Engineer: The target is bacterial general stress protein 26: MAFTDSTVVGIMSIPPTPREIIERAPYGSLATYANGHPRVRPMAFVLLDDGRLWSSTYHCSGKFLELQTNPHVEICFVDDRKLHVRIEGIVSLDGGPEKKRELLERNPKVRRHFPDELDPKFVHIEVRPSRIRWKKMGFCEYESFEFES

The starting design is a 92-residue minibinder: GEQAILNKLEDRLNVAVFQAKDKKQTIDDSVEVVKDIVNKNPQIGEELFENMLDIVQEVIGNWLGDEADKPIKKVKKRAKKFFKKVFKKRKQ

In silico complex, binder last:
């Protein structure tokens, strides 16, 4: 059982099923809630090995202010098979040049908006997931994976 | 205020891009949203207008992904041309 023991060595990552759904989805729908008002919009995300999700926005966007007011979010990914993943999490907006440069490397399409990591308009968005829920079939109960709090 | 203008632009652009049947309609309708907001808000100066163009680019990019570059360029070009004419007249 050495392999099983190695996989429990304290590295937390999302299970394979929700990972596949997220990777197949064309975008994620980011839900925000600020000042008693919910909003949702499509966004491009990069999924990291440890389950964090990265995205970006302009500093002038409404979602930047919403996230500054309330960092609690939920993201829904729906893939081409109509399977979905719901991710609850907390947003960090303080990513610096190193995280911004890494985002540009991982998703070069972000350069459409921000040519380099020093662009003053560039807001790095990091979602630290707390709970991931998904279904294998539409009439099942949700399966769940929780990150340590 | 200025943030309210940007929020309204973002909301209306999301509707327009969602409802468009093709790239031409995406471009035309996005341009019309920008024009309407500029016309209704004479206080929009160059800095706020640049922020509006950033919102255009973000919204179209989010919906159209890999196919967004040409629509973004066309909307920005037409919106800039319109704004220059309107802004010049307002300074007279």
């Amino acid at each position: 059982m050495a392999f099983t023991d190695s996989t429990v060595v304290g590295i937390m990552s999302i299970p394979p099923t929700p990972r596949e759904i997220i990777e197949r989805a064309p975008y994620g729908s980011l839900a925000t809630y600020a000042n008693g008002h919910p909003r949702v919009r499509p966004m491009a995300f990069v999924l990291l090995d440890d389950g964090r999700l990265w995205s970006s926005t302009y500093h002038c966007s409404g979602k930047f202010l919403e996230l500054q007011t309330n960092p609690h979010v939920e993201i829904c990914f729906v893939d081409d098979r109509k399977l979905h993943v719901r991710i609850e999490g907390i947003v960090s907006l303080d990513g610096g040049p190193e995280k911004k440069r890494e985002l540009l490397e991982r998703n070069p399409k972000v350069r459409r908006h921000f040519p380099d990591e020093l662009d003053p308009k560039f807001v790095h968005i990091e979602v630290r997931p707390s709970r991931i829920r998904w279904k294998k079939m539409g009439f099942c109960e949700y399966e769940s994976f929780e990150f340590e709090s | 205020g200025e943030q309210a203008i940007l929020n309204k632009l973002e909301d209306r652009l999301n509707v327009a891009v969602f409802q468009a049947k093709d790239k031409k309609q995406t471009i035309d309708d996005s341009v019309e949203v920008v024009k309407d907001i500029v016309n209704k808000n004479p206080q929009i100066g160059e800095e706020l207008f640049e922020n509006m163009l950033d919102i255009v680019q973000e919204v179209i990019g989010n919906w159209l992904g890999d196919e967004a570059d040409k629509p973004i360029k066309k909307v920005k070009k037409r919106a800039k041309k319109f704004f220059k004419k309107v802004f010049k007249k307002r300074k007279q």

How does it sit?

Analyst: All structures and binding outcomes here are computed, not measured. Binder helix 3 lies across the target's Pro42, Thr57, Tyr58 and Cys60, with helix 1 alongside. Acidic binder side chains pair with the target's Arg39, Lys63, Lys109, Arg112 and Lys121.

Engineer: Mutations are always on the binder. Take Glu58 to Phe with Asp69 to Arg. Glu58 hydrogen-bonds to target Thr57, rests against Tyr58 and pairs with Lys63, while Asp69, on helix 4, pairs with target Arg112. How would affinity compare?

Analyst: Predicted affinity is much lower, with no reliable pose. Both salt bridges become impossible, and either mutation could be responsible.

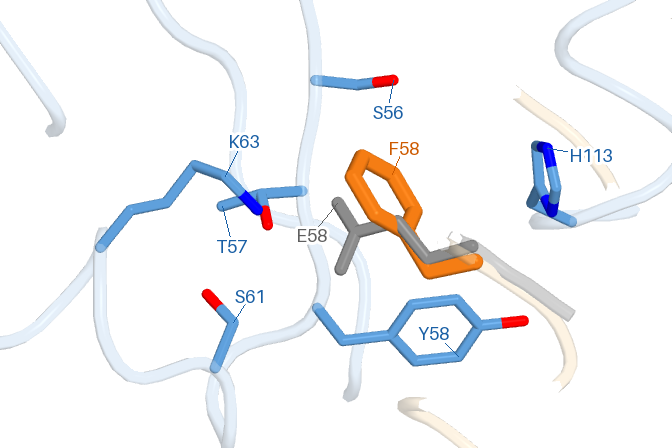
Glu58 to Phe near target Thr57, Tyr58 and Lys63, with the old side chain gray, the new orange and target residues blue. Dashes in these pictures mark polar contacts in a single prediction; some don't hold up in repeat predictions, and the text doesn't count them.

Engineer: What is expected of Glu58 to Val with Asn62 to Phe? Glu58 pairs with target Lys63, and Asn62, a turn further along helix 3, hydrogen-bonds to target Pro42's backbone.

Analyst: Binding is likely greatly impaired, and the placement is uncertain. Neither replacement side chain can hydrogen-bond, which may explain it.

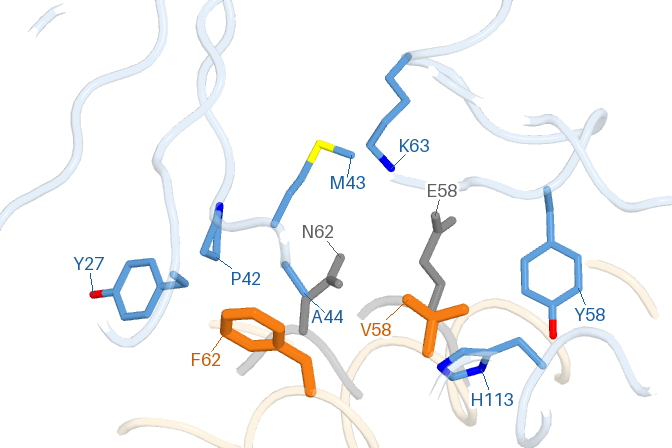
Glu58 to Val and Asn62 to Phe near target Pro42, Tyr58 and Lys63.

Engineer: Predict engagement for Asp54 to Val with Asn62 to Ser. Asp54 touches target Tyr58 and pairs with Lys121; Asn62 meets target Pro42.

Analyst: Probably far weaker, without a dependable pose. Valine lacks the charge and serine may be too short, but their effects aren't separated.

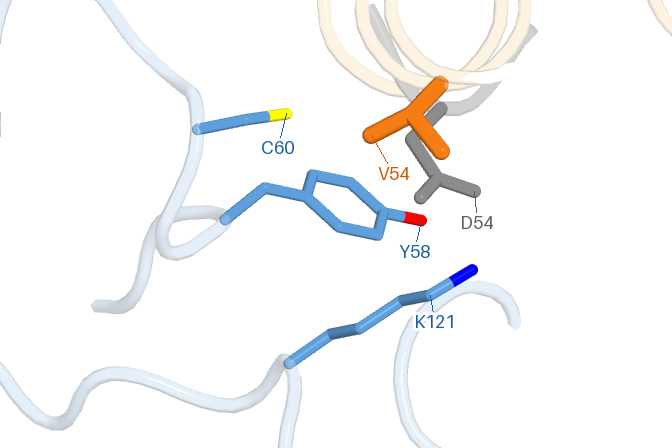
Asp54 to Val near target Tyr58, Cys60 and Lys121.

Engineer: Imagine only Gly61 to Ser, where helix 3 grazes target Arg112.

Analyst: Predicted affinity is higher, and this becomes the parent sequence. Ser61 hydrogen-bonds to target Arg112, plausibly explaining the gain. Binder Gln57 also settles against target His113, while binder Ile72 leaves Arg112.

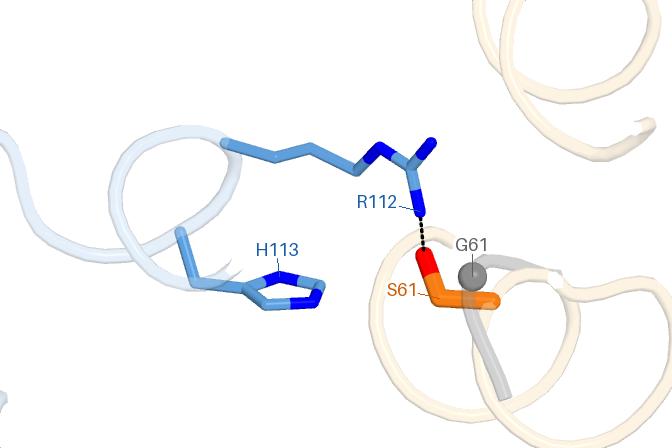
Gly61 to Ser near target Arg112 and His113.

Engineer: What about Asn51 to Glu with Glu58 to Asp? Asn51, on helix 3, touches target Cys60. Glu58 now also hydrogen-bonds to target Tyr58's backbone.

Analyst: Binding is likely much poorer than the parent sequence's, with no convincing pose. Aspartate keeps the charge but may not reach all of glutamate's partners; Glu51 could also contribute.

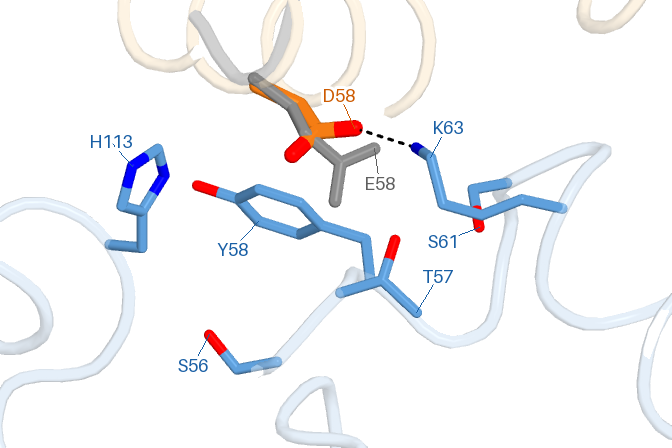
Glu58 to Asp near target Thr57, Tyr58 and Lys63.

Engineer: And Glu58 to Tyr alone, at that contact with target Thr57, Tyr58 and Lys63?

Analyst: Engagement is predicted to be far weaker, and no clear pose emerges. This trial isolates position 58, suggesting that a bulky neutral ring cannot replace the carboxylate's polar network.

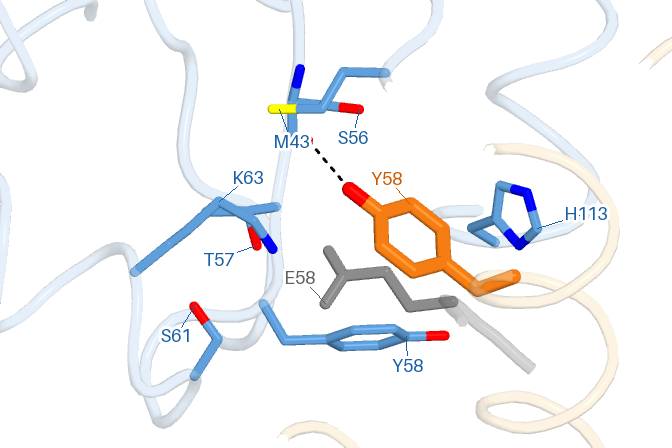
Glu58 to Tyr near target Met43, Thr57, Tyr58 and Lys63.

Engineer: How would Glu10 to Arg with Glu58 to Leu compare? Both glutamates pair with target Lys63, and Glu10, on helix 1, hydrogen-bonds to target Gly62's backbone.

Analyst: Computed affinity is much lower, with the placement unresolved. Lys63 loses both acidic partners, and arginine may repel it.

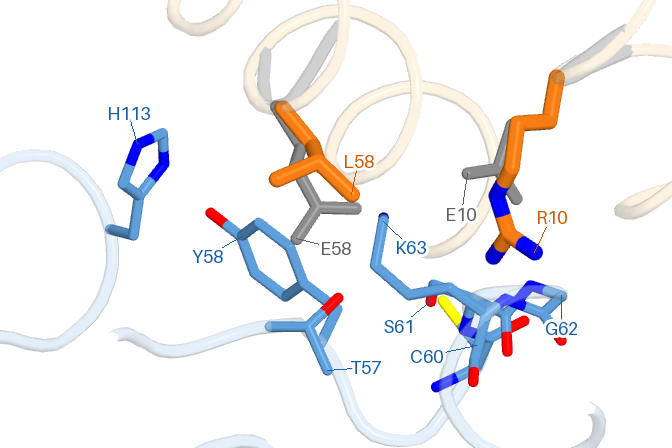
Glu10 to Arg and Glu58 to Leu, overlaid on the earlier pose near target Gly62 and Lys63.

Engineer: Suppose those same partners of Lys63 change by Glu10 to Ala and Glu58 to Tyr.

Analyst: Binding is likely severely impaired, again without a trustworthy pose. Tyr58 alone already does that, so alanine's effect is unknown.

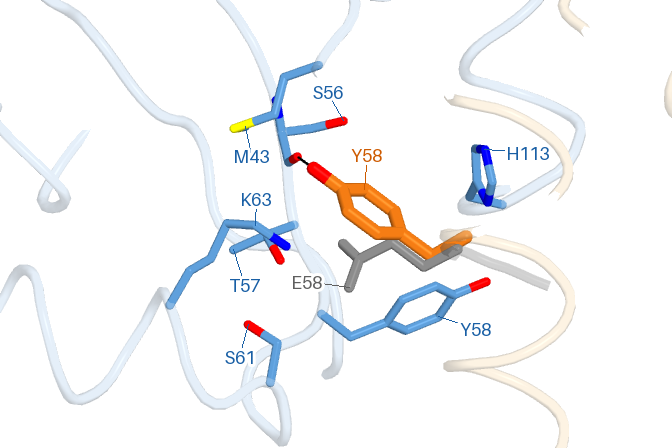
Glu58 to Tyr beside target Thr57, Tyr58 and Lys63.

Engineer: Predict Leu6 to Ile with Phe18 to Leu, on helix 1. Leu6 brushes target Cys60; Phe18 has no lasting target contact.

Analyst: Engagement is predicted to be stronger, and both join the parent sequence. Ile6 only skims target Cys60, Ser61 and Gly62, and Leu18 makes no stable contact. The contacts don't explain the gain.

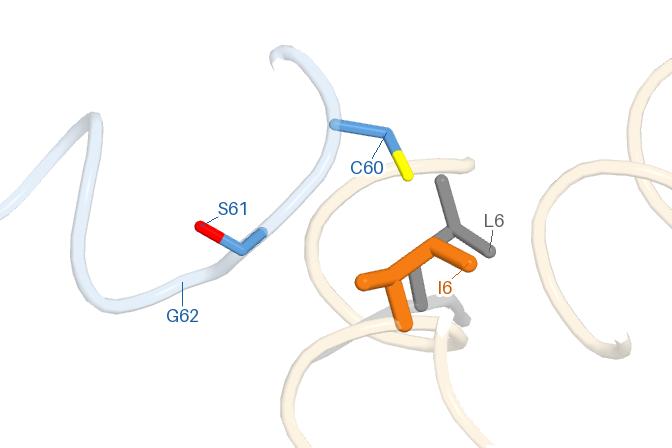
Leu6 to Ile near target Cys60, Ser61 and Gly62.

Engineer: Imagine Gln3 to Leu with Glu58 to Asn. Gln3, on helix 1, hydrogen-bonds to target Cys60's backbone and touches Leu65. Glu58 still holds target Thr57, Tyr58 and Lys63.

Analyst: Modelled affinity is far lower, with no settled pose. Losing Gln3's hydrogen bond, Glu58's charge and reach, or both could account for it.

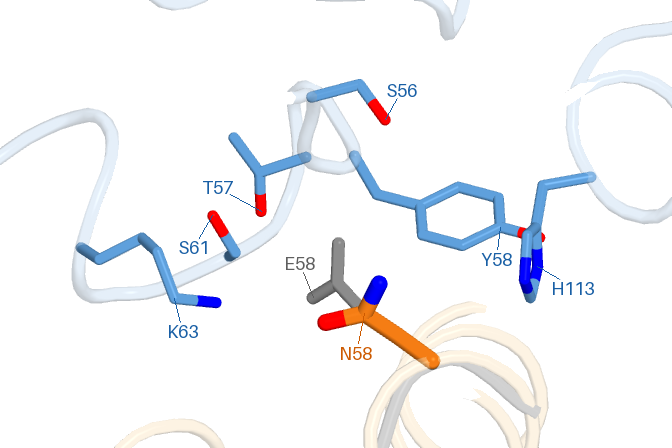
Glu58 to Asn near target Thr57, Tyr58 and Lys63.

Engineer: What is expected of Asn51 to Asp with Ile55 to Met? Both sit on helix 3 against target Cys60, and Ile55 also touches target Ser61.

Analyst: Binding is likely improved, and both are carried forward. The contact partners stay the same. Flexible methionine may fit this loop better, or aspartate may suit the basic surface, but neither is tested alone.

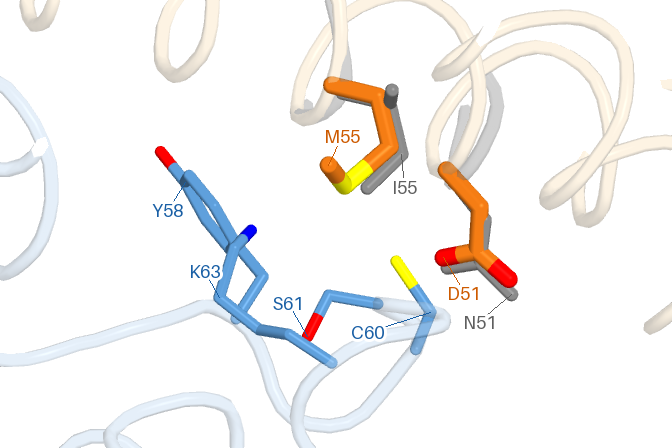
Asn51 to Asp and Ile55 to Met near target Tyr58, Cys60 and Ser61.

Engineer: Predict Glu10 to His with Asp66 to Tyr. Glu10 holds target Gly62 and Lys63; Asp66, in a binder loop, pairs with target Lys109.

Analyst: Expect far weaker engagement. His10 rests against target Arg41, Tyr66 against target Lys109, and binder Met55 reaches target Tyr58. That packing apparently cannot make up for the lost salt bridges.

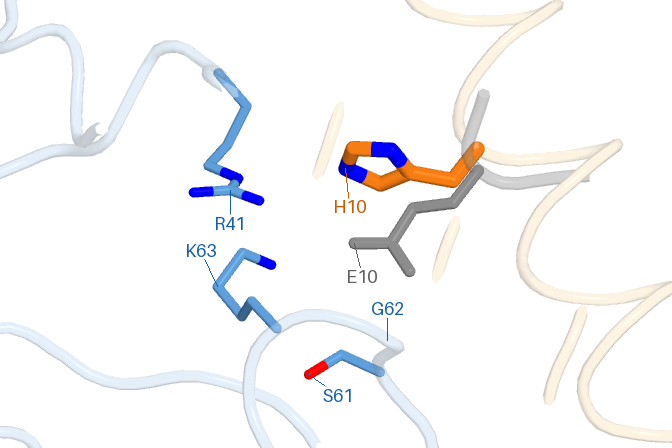
Glu10 to His near target Arg41, Gly62 and Lys63.

Engineer: How would Asp54 to Leu alone compare? Asp54 lies against target Tyr58 and pairs with Lys121.

Analyst: Predicted affinity is lower. Leucine touches both residues but forms no salt bridge, so charge seems to matter here, consistent with the valine trial.

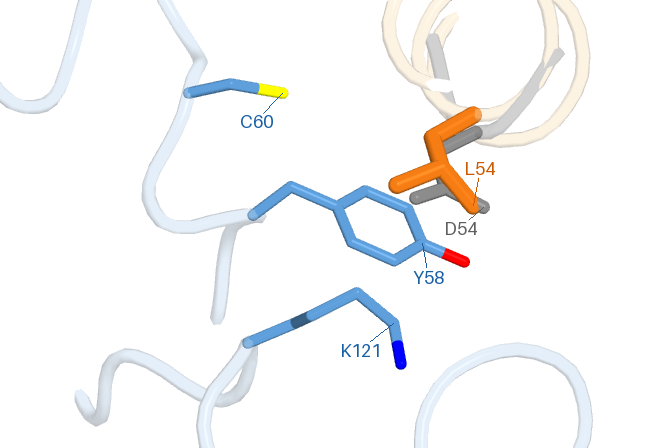
Asp54 to Leu near target Tyr58, Cys60 and Lys121.

Engineer: What about Glu10 to Arg with Asp11 to Ser? These helix 1 acids pair with target Lys63 and Arg39, respectively.

Analyst: Binding is likely greatly impaired, with no credible pose. Removing both acids and adding a positive charge probably suits this basic patch poorly.

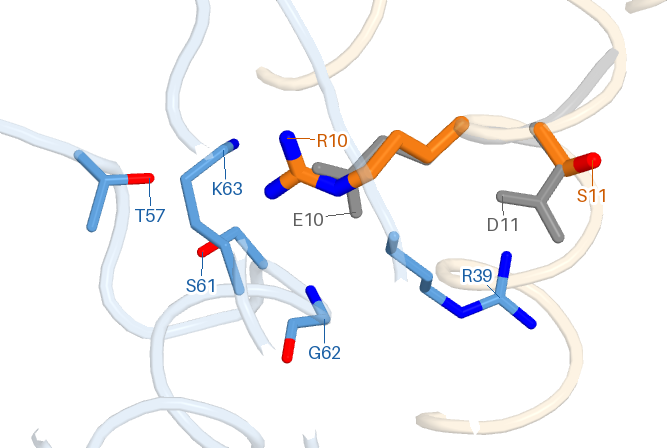
Glu10 to Arg and Asp11 to Ser, overlaid on the earlier pose near target Arg39 and Lys63.

Engineer: Predict Gln57 to His with Ser61 to Gly. Gln57 hydrogen-bonds to target Tyr58, His113 and Arg112's backbone; binder Ser61 also hydrogen-bonds to Arg112.

Analyst: Modelled engagement is much weaker. His57 keeps the bonds to Tyr58 and Arg112 but only touches His113, and Gly61 loses its hold. Binder Asn62 leaves target Met43, though Asp54 and Asp69 add packing against their target partners. Undoing the serine gain probably explains part of the drop.

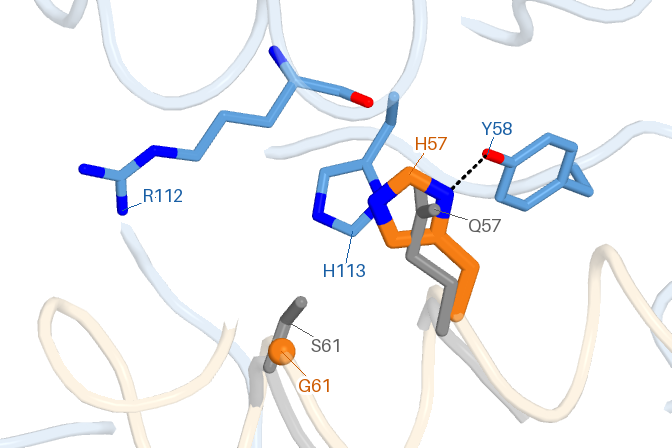
Gln57 to His and Ser61 to Gly near target Tyr58, Arg112 and His113.

Engineer: Imagine Glu58 to Asp with Asn62 to Gln. Glu58 holds target Thr57, Tyr58 and Lys63; Asn62 meets target Pro42 and Met43.

Analyst: Predicted affinity is much lower. Asp58 keeps the salt bridge but loses the hydrogen bonds, and Gln62 shifts to target Arg41. Binder Gln57 loses its bonds to target Tyr58 and His113, although binder Asp66 gains a salt bridge to Arg112. Side-chain length appears to matter even when the chemistry is conserved.

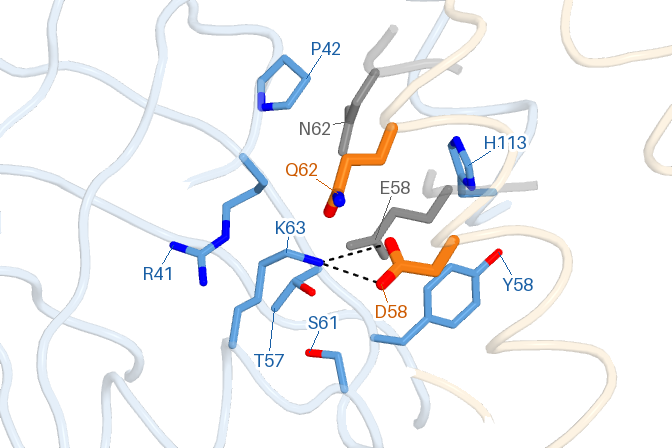
Glu58 to Asp and Asn62 to Gln near target Arg41, Pro42, Thr57 and Lys63.

Engineer: Which design comes out best?

Analyst: The one carrying Leu6 to Ile, Phe18 to Leu, Asn51 to Asp, Ile55 to Met and Gly61 to Ser: GEQAIINKLEDRLNVAVLQAKDKKQTIDDSVEVVKDIVNKNPQIGEELFEDMLDMVQEVISNWLGDEADKPIKKVKKRAKKFFKKVFKKRKQ

It is predicted to bind far better than the start, with a confidently modelled interface.

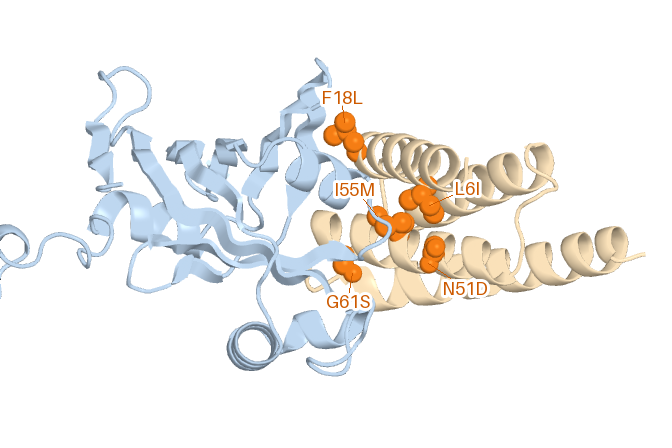
The final complex, with the target pale blue, the binder pale orange and side chains that differ from the start as orange spheres.

Engineer: What does this target want from a binder?

Analyst: The predictions favor an acidic face with well-placed hydrogen bonds. Binder Glu58 is central, joining target Thr57, Tyr58 and Lys63, and every variant replacing it fares far worse. Single mutations also support an acid at 54, facing target Lys121, and serine at 61, facing target Arg112.

Paired mutations suggest, less directly, keeping acids at binder positions 10, 11, 66 and 69, the amides Gln3, Gln57 and Asn62, and Asp51 with Met55 against target Cys60. Ile6 with Leu18 is favored for unclear reasons. The predictions argue against trading the interface acids for hydrophobic, aromatic or basic residues, and against assuming that a similar side chain of different length will serve at 58 or 62.